# Mutational analysis of an antibody Fv against a DUF559 protein

The target was a DUF559 domain-containing protein from Haliscomenobacter. The site combined helices, strands and adjoining loops. All structures and binding outcomes described here were predicted computationally, and none was measured.

Target sequence: MAKQNDQLEMYYGALTRNFEFAKQNRVNSTPAESALWEELRNKKLKGYKFRRQHPVGIFILDFYCHAAKLAIEIDGEYHLEQEQQLYDRARTELLYQAGIKELRFTNQDILTNLPSVLGTIIQILEK

Starting Fv: VH: EVQLLESGGGLVQPGGSLRLSCAASGFTFSLHPMSWVRQAPGKGLEWVSAILGEEGSTYYADSVKGRFTISRDNSKNTLYLQMNSLRAEDTAVYYCARFHVVSPTAFDLWGRGTLVTVSS VL: QSVLTQPPSVSAAPGQKVTISCSGSSSNIGRYDVSWYQQLPGTAPKLLIYDDDYRPSGIPDRFSGSKSGTSATLGITGLQTGDEADYYCGTGDSISGTMVFGGGTKLTVL

Co-folded model of the target and the binder:
């Protein structure tokens, strides 16, 4: 297991799991999250270090690369159906204030067209 | 412009109580986990407590559990530390600190501190 | 009683290099990213290094951080008299479930 999960454990073990309630309800990685992580872990994508389930303020990002200030989110069906638009705006504002770029993909993007997803990520990383 | 300002320190007798406040400005307070860190005179830094969000969990060092309560009021951009059953070893400068936005083991903003003296 | 061990003091001449060590265990430095703080006399701590080796904006590149195993190191080159301060390392600790700091190192520039 990557050291990224250990830092998240410190948050959950020492600080609460109230980060991003909607995402915290998941017990395990989804198939799309796992598929993308296999390509990002261990600096496999052009040598960039990604962390998964990374805290930013009171939120938790699916994937984050600090060297490029790039967040990657996998939009789940339940994210699209959430009624709390204020929550999403606050998250977007925090990422903007921190200078963090965001890419969003659907589960289907990842599961059916992973090479295209990786190509898009590489384009942003190398900008 | 981005700052934290503590208040509420002072002289108190052992067994007494004191409430510290920390006013935040220049950033969106509600989106940041916050902490109290203290420093006894001539000594090093000691982490005291942390709070994630307004309804988030709270955490405490063993030395203060059951005696201190951290809280926040996001509508007032204010962090609090209620200190009860004070002891001489609680004498310290108390700093309000903000967790770094992307580094959960770092504090990137500190107030000037407020002195609490517990003495008979 | 700090969980992380630092030398109580270090000294070097202006223009020289100094390193400050921070020794921990697998439950802290070996598990979590390390931060470093400068505390000038009479002032609040100031973040110098986060995530082992990143500098916040405004921190000169003569300050550097590194980590190996359960030990972290702060490096300061081109020492200036204004660098006289106390320096602290910090990180998380999985056994206590808390944030922990080193005992501090007083840097003297002679």
């Amino acid at each position: 297991m990557a050291k990224q999960n250990d830092q998240l454990e410190m948050y959950y073990g020492a600080l609460t799991r109230n980060f991003e309630f909607a995402k915290q309800n998941r017990v395990n990685s989804t198939p799309a999250e796992s598929a993308l992580w296999e390509e990002l872990r261990n600096k496999k994508l052009k040598g960039y270090k990604f962390r998964r389930q990374h805290p930013v303020g009171i939120f938790i990002l699916d994937f984050y690369c600090h060297a490029a200030k790039l967040a990657i989110e996998i939009d789940g069906e339940y994210h699209l159906e959430q009624e709390q638009q204020l929550y999403d705006r606050a998250r977007t504002e925090l990422l903007y204030q921190a200078g963090i770029k965001e890419l969003r993909f659907t589960n289907q993007d990842i599961l059916t067209n992973l090479p295209s997803v990786l190509g898009t990520i590489i384009q942003i990383l190398e900008k | 412009e981005v700052q934290l300002l503590e208040s509420g320190g002072g002289l108190v007798q052992p067994g007494g109580s004191l409430r510290l406040s920390c006013a935040a400005s220049g950033f969106t307070f509600s989106l940041h986990p916050m902490s109290w860190v203290r420093q006894a005179p001539g000594k090093g830094l000691e982490w005291v407590s942390a709070i994630l969000g307004e309804e988030g969990s709270t955490y405490y060092a063993d030395s203060v559990k059951g005696r201190f309560t951290i809280s926040r009021d996001n509508s007032k951009n204010t962090l609090y530390l209620q200190m009860n059953s004070l002891r001489a070893e609680d004498t310290a400068v108390y700093y309000c600190a903000r967790f770094h936005v992307v580094s959960p083991t770092a504090f990137d903003l500190w107030g000037r501190g407020t002195l609490v003296t517990v003495s008979s | 009683q700090s969980v992380l061990t630092q030398p109580p003091s270090v000294s070097a001449a202006p223009g020289q290099k100094v390193t400050i060590s921070c020794s921990g265990s697998s439950s802290n430095i070996g598990r979590y990213d390390v931060s470093w703080y400068q505390q000038l006399p009479g002032t609040a701590p100031k973040l110098l290094i986060y995530d082992d080796d990143y500098r916040p904006s405004g921190i000169p590149d003569r300050f550097s951080g590194s980590k190996s195993g359960t030990s972290a190191t702060l490096g300061i080159t081109g020492l200036q008299t204004g660098d006289e301060a106390d320096y602290y390392c910090g990180t998380g600790d999985s056994i206590s479930g808390t944030m922990v700091f080193g005992g501090g190192t007083k840097l003297t520039v002679l």

Residues are numbered sequentially along each chain, not by an antibody scheme. In the starting model, heavy-chain L31, V101 and V102 made backbone hydrogen bonds to target I58, G57 and H54, respectively, and packed against nearby nonpolar surface. The light chain met the target's N-terminal segment, R51 and H66. Each variant was built from, and compared with, the best design so far, called the incumbent.

## 1. Light-chain G97Q

Light-chain G97, in CDR-L3, only grazed target A14. Here G97Q raised predicted binding, and it was carried forward. The glutamine packed against target E9 and hydrogen-bonded to its backbone, while light-chain D51 gained a salt bridge to target R51. A long polar side chain probably reached surface that glycine could not.

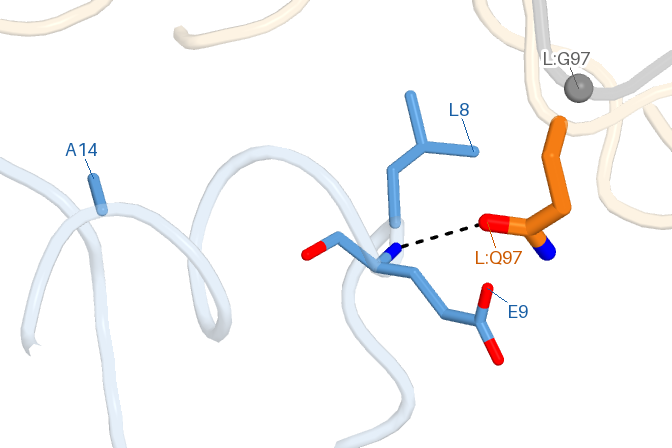
Light-chain G97Q, with the old side chain in gray, the new one in orange and target L8, E9 and A14 in blue. Here and below, any dashes link polar atoms that lie close in one sampled model; a bond that most other predictions lack is treated as absent in the text.

## 2. Heavy-chain L31M/A50Y/V101Q

Besides their backbone bonds, L31 (CDR-H1) lay against target F59 and L94, and V101 (CDR-H3) against target L94 and A98. A50 (CDR-H2) skimmed target M10. With these mutations introduced, binding was predicted to weaken sharply. No reliable complex emerged. A polar glutamine on nonpolar surface, or crowding by tyrosine, may have contributed.

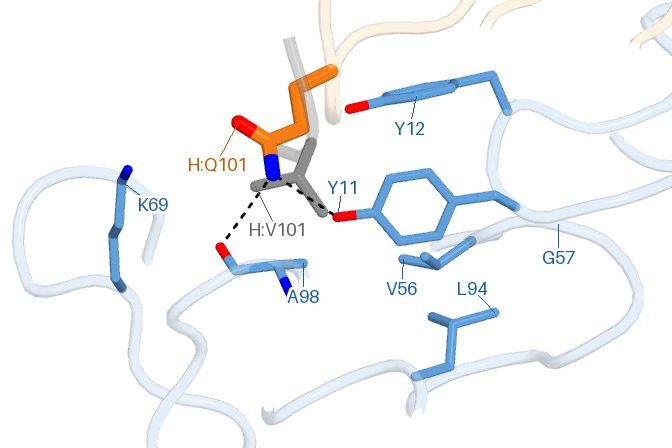
Heavy-chain V101Q with target V56, G57, L94 and A98.

## 3. Heavy-chain L52D/P104W, light-chain D52G

Heavy-chain L52 (CDR-H2) contacted target Y11 and A14. Heavy-chain P104 (CDR-H3) rested on target Y11 and P55, with a backbone hydrogen bond to Y11. Light-chain D52 (CDR-L2) had no consistent partner. The predicted result was a large loss relative to the incumbent. The Fv could not be placed confidently, possibly because charge and bulk were added where smaller or nonpolar groups had fitted.

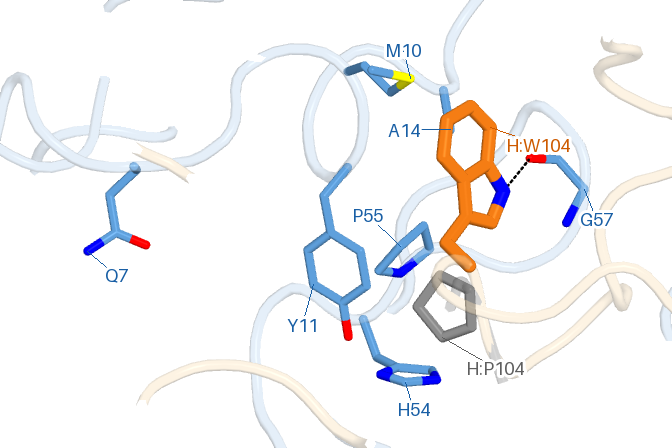
Heavy-chain P104W with target M10, Y11, H54 and P55.

## 4. Heavy-chain F99Q, light-chain S94G/Q97G

In the incumbent, heavy-chain F99 (CDR-H3) packed against target Y11. In CDR-L3, S94 brushed target L8 and Q97 bonded to target E9. Here the mutations greatly lowered predicted binding, leaving no dependable pose. Removing both aromatic packing and a hydrogen bond was a plausible cause, but the effects were not separated.

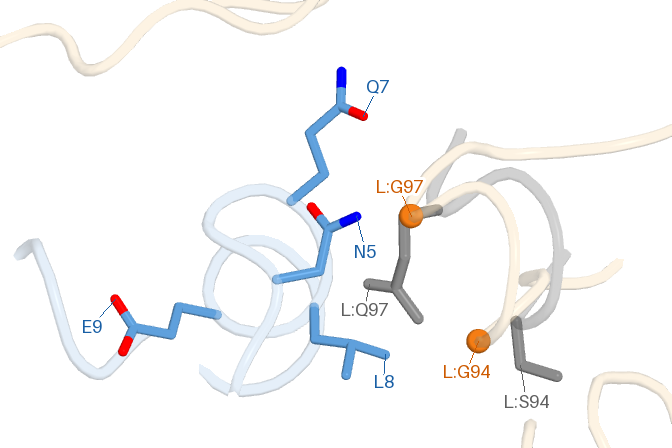
Light-chain S94G/Q97G with target Q7, L8 and E9.

## 5. Heavy-chain F99L, light-chain Y50L/D52N

Heavy-chain F99 contacted target Y11. Light-chain Y50, a framework residue, packed against and hydrogen-bonded to target H66, whereas light-chain D52 made no lasting contact. With these substitutions, binding was expected to weaken severely. The binding mode was unresolved. Leucine preserved hydrophobicity at both aromatic positions, suggesting that ring shape or the tyrosine hydroxyl mattered.

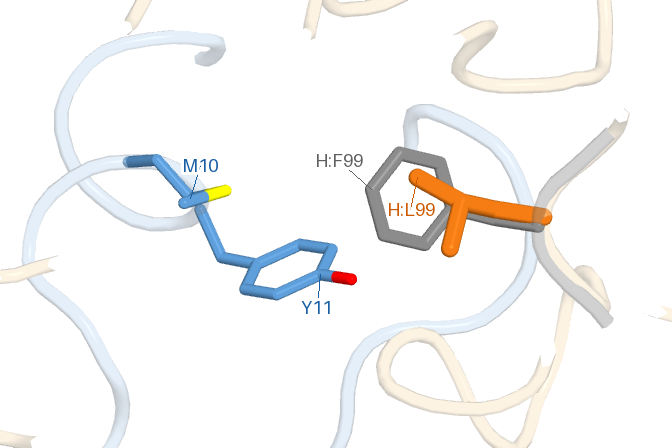
Heavy-chain F99L, overlaid on the incumbent's pose, with target M10 and Y11.

## 6. Light-chain Y50D

Light-chain Y50, the partner of target H66, was mutated alone. The result was a large loss of predicted binding, with no trustworthy pose. Aspartate can hydrogen-bond to histidine, but it probably lacked the reach and packing surface of tyrosine. A framework position can thus matter greatly to a modelled interface.

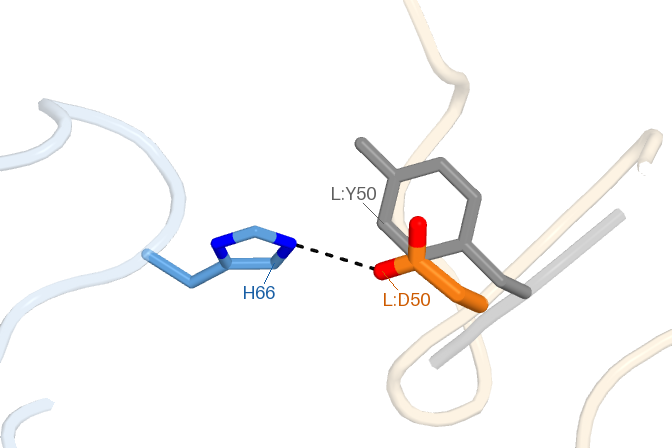
Light-chain Y50D with target H66.

## 7. Light-chain S94D

Light-chain S94 made only marginal contact with target L8. Here S94D kept predicted binding steady and was not retained. The aspartate found no stable partner, the pose shifted, and heavy-chain Y59 gained packing against target T16. The mutated position was probably peripheral enough to accept a charge.

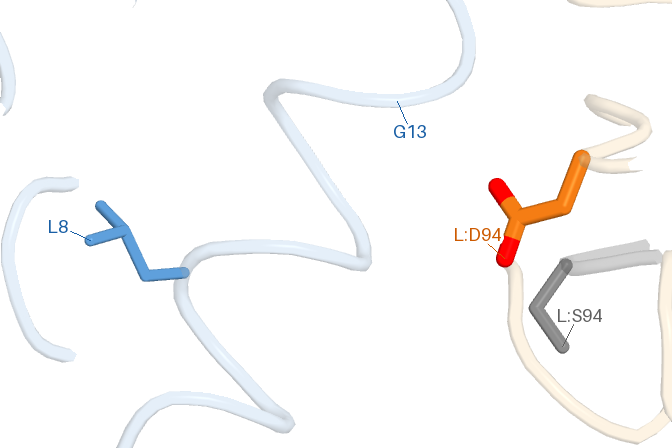
Light-chain S94D with target L8 and G13.

## 8. Heavy-chain L31Y/Y59L/P104A

L31 lay against target F59 and L94. Y59 (CDR-H2) packed against target M10 and bonded to its backbone, and P104 engaged target Y11 and P55. With these mutations introduced, binding was predicted to improve, and all three were carried forward.

Heavy-chain Y31 kept the backbone bond to target I58, covered target F59, A90, E93 and L94, and hydrogen-bonded to E93. Heavy-chain L59 met target A14, while A104 kept only its packing against target Y11. Elsewhere, heavy-chain L52 gained contact with target L15, and light-chain D51 lost its salt bridge. The tyrosine plausibly suited a nonpolar patch with an acidic rim, although its contribution was not isolated.

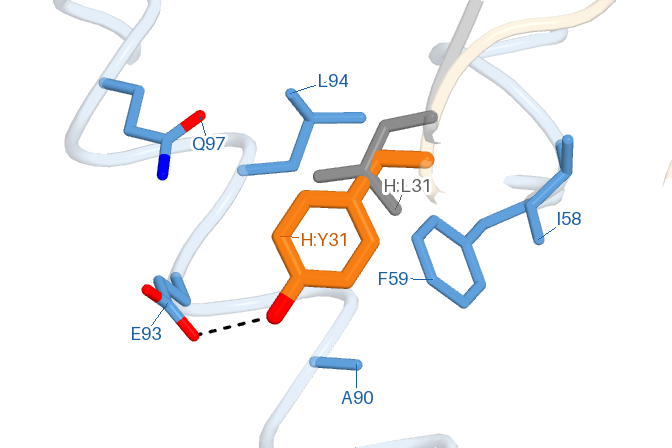
Heavy-chain L31Y with target I58, F59, A90, E93 and L94.

## 9. Heavy-chain L59M

Heavy-chain L59 rested on target A14. For L59M, the predicted result was parity with the incumbent, so leucine stayed. Methionine only grazed target M10, suggesting that leucine's contact contributed little.

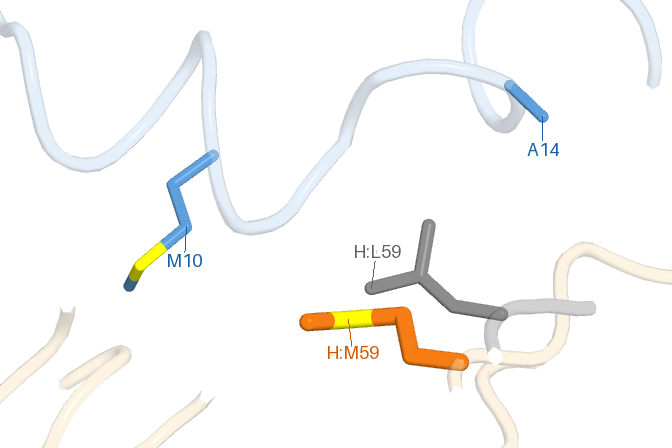
Heavy-chain L59M with target M10 and A14.

## 10. Heavy-chain Y31L/E55A/T105R

Y31 covered the patch around target F59 and E93, whereas E55 (CDR-H2) and T105 (CDR-H3) had no persistent contacts. Here the mutations sharply lowered predicted binding, and no reliable pose was found. Leucine had been tolerated at heavy-chain position 31 earlier, so lost contacts did not readily explain so large a drop. Altered charge or loop conformation may have contributed.

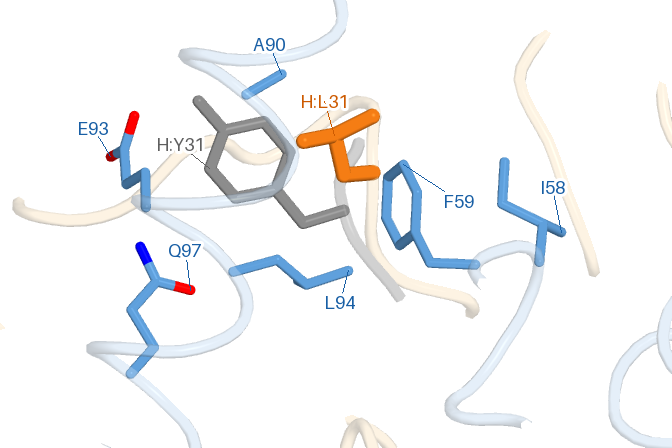
Heavy-chain Y31L with target F59, A90, E93 and L94.

## 11. Heavy-chain A104P

Heavy-chain A104 contacted target Y11. With proline restored, binding was predicted to stay about the same, and alanine was kept. Proline touched target Q7, Y11 and P55, and light-chain D33 gained a hydrogen bond to target Q7. The extra contacts brought no clear benefit, implying that the gain in variant 8 came mainly from its other mutations.

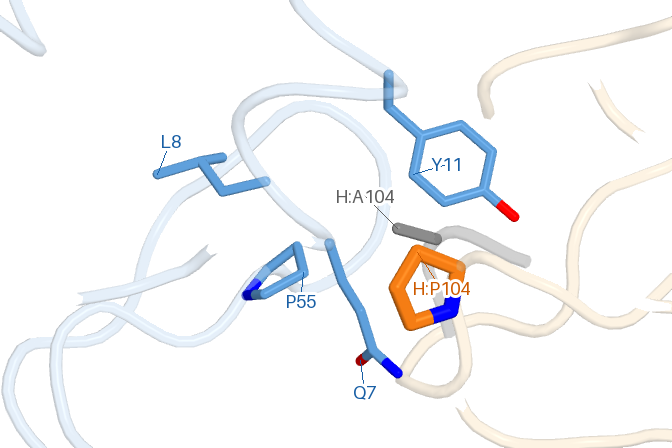
Heavy-chain A104P with target Q7, Y11 and P55.

## 12. Heavy-chain F99Q, light-chain D33S/G92A

Heavy-chain F99 lay against target Y11. Light-chain D33 (CDR-L1) formed a salt bridge with target R51, and light-chain G92 (CDR-L3) skimmed target M10. The computed result was a large loss relative to the incumbent. The complex was poorly defined, perhaps because aromatic packing and a charge pair were removed together.

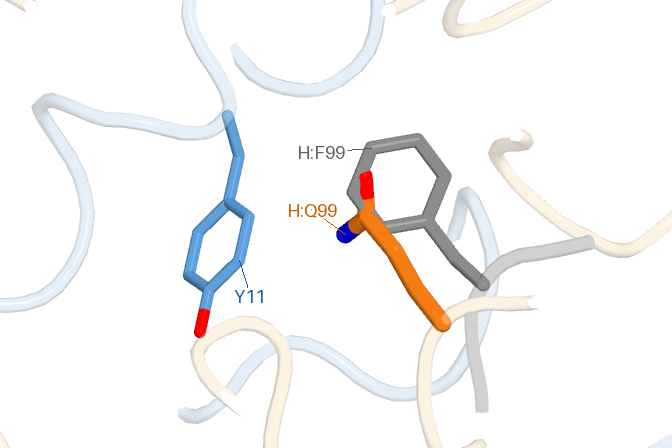
Heavy-chain F99Q with target Y11.

## 13. Heavy-chain L59Y/F99E, light-chain Q97N

Heavy-chain L59 and F99 contacted target A14 and Y11, respectively, while light-chain Q97 by now only brushed target M10. Here the mutations lowered predicted binding.

In a shifted pose, heavy-chain Y59 bonded to the backbone of target Y12 and packed against target G13, which light-chain N97 also grazed. Heavy-chain E99 had no stable partner. Heavy-chain L52 lost contact with target L15, and light-chain R31 lost a salt bridge to target E9. Replacing a ring with a charge may have loosened the packing, although a pose survived without the phenylalanine.

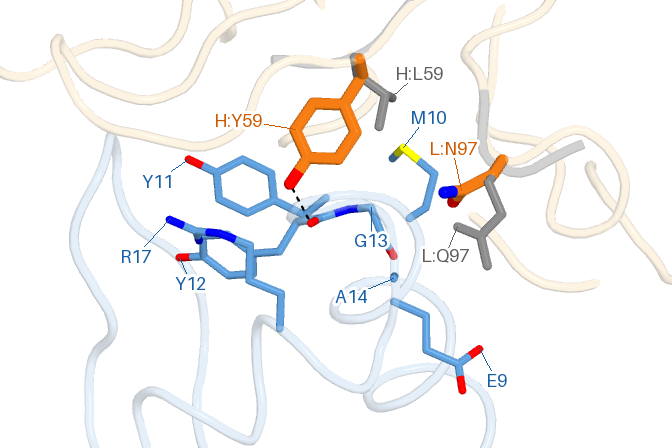
Heavy-chain L59Y and light-chain Q97N with target M10, Y12, G13 and A14.

## 14. Heavy-chain P33I/V101Q, light-chain Y50L

Heavy-chain P33 (CDR-H1) sat against target G57 and I58, heavy-chain V101 against target L94 and A98, and light-chain Y50 against target H66. With these mutations introduced, binding was predicted to weaken greatly. No confident placement resulted. The loss echoed variants 2 and 5, which shared V101Q and Y50L respectively, but could not be assigned to one mutation.

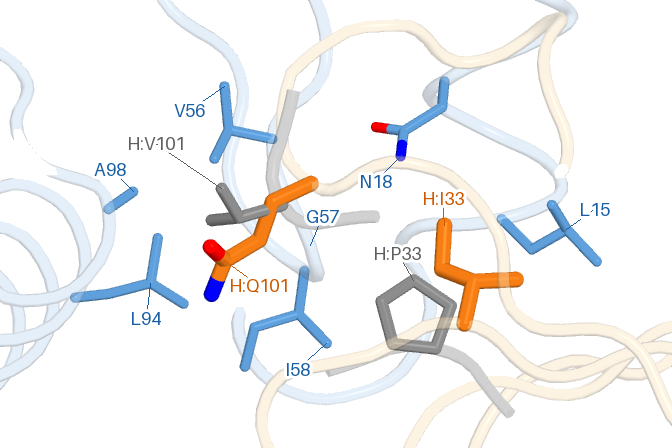
Heavy-chain P33I/V101Q with target G57, I58, L94 and A98.

## 15. Light-chain R31T

Light-chain R31 (CDR-L1) formed a salt bridge with target E9. For R31T, the modelled result was parity with the incumbent, and arginine stayed. Threonine made no consistent contact and the pose shifted. The bridge appeared dispensable, as charge pairs exposed to water often are.

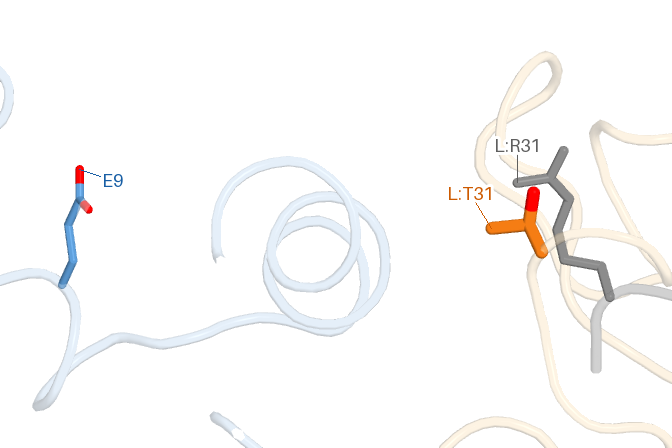
Light-chain R31T with target E9.

## 16. Heavy-chain Y31K/S57V, light-chain D93S

Heavy-chain Y31 engaged the patch around target F59 and E93. Heavy-chain S57 (CDR-H2) touched target A14 and bonded to its backbone, and light-chain D93 (CDR-L3) grazed target M10. Here the mutations severely lowered predicted binding, leaving the pose uncertain. Lysine could in principle pair with target E93, but losing the ring and the serine hydroxyl may have outweighed any attraction.

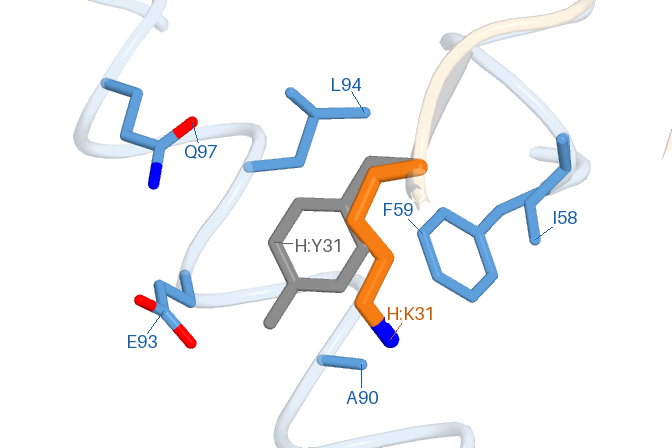
Heavy-chain Y31K, overlaid on the incumbent's pose, with target F59, E93 and L94.

## Final design and interface preferences

The best design was variant 8, which carried light-chain G97Q and heavy-chain L31Y/Y59L/P104A. Its predicted binding was far better than that of the starting Fv, and its interface was modelled with moderate confidence.

Final Fv: VH: EVQLLESGGGLVQPGGSLRLSCAASGFTFSYHPMSWVRQAPGKGLEWVSAILGEEGSTLYADSVKGRFTISRDNSKNTLYLQMNSLRAEDTAVYYCARFHVVSATAFDLWGRGTLVTVSS VL: QSVLTQPPSVSAAPGQKVTISCSGSSSNIGRYDVSWYQQLPGTAPKLLIYDDDYRPSGIPDRFSGSKSGTSATLGITGLQTGDEADYYCGTGDSISQTMVFGGGTKLTVL

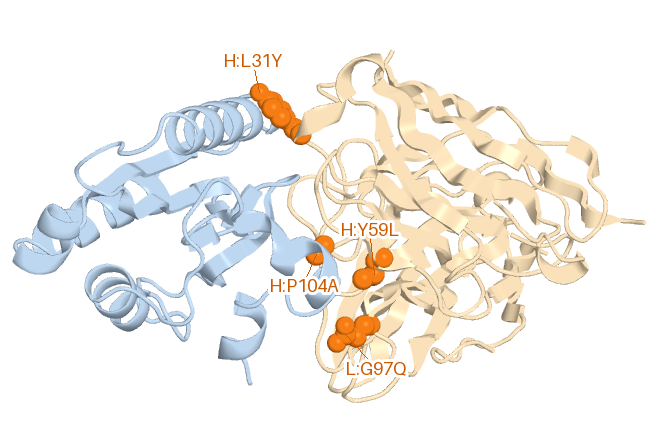
The final complex, with the target in pale blue, the Fv in pale orange and side chains that differ from the start as orange spheres.

The predictions favored a heavy chain whose positions 31, 101 and 102 made backbone hydrogen bonds to target I58, G57 and H54, surrounded by nonpolar packing. The preferred heavy-chain side chains were tyrosine at 31, spanning target F59 and E93, valine at 101 against target L94 and A98, and phenylalanine at 99 against target Y11. These preferences rested on combined mutations. Single mutations supported light-chain tyrosine at 50, beside target H66, and glutamine over glycine at light-chain 97.

Heavy-chain 59 accepted leucine or methionine, heavy-chain 104 accepted alanine or proline, and light-chain 31 and 94 each tolerated a change of charge. The predictions argued most directly against aspartate at light-chain 50. They also disfavored combinations that removed interface aromatics, put polar or charged groups on nonpolar contacts, enlarged heavy-chain 104 to tryptophan, or removed the salt bridge between light-chain D33 and target R51.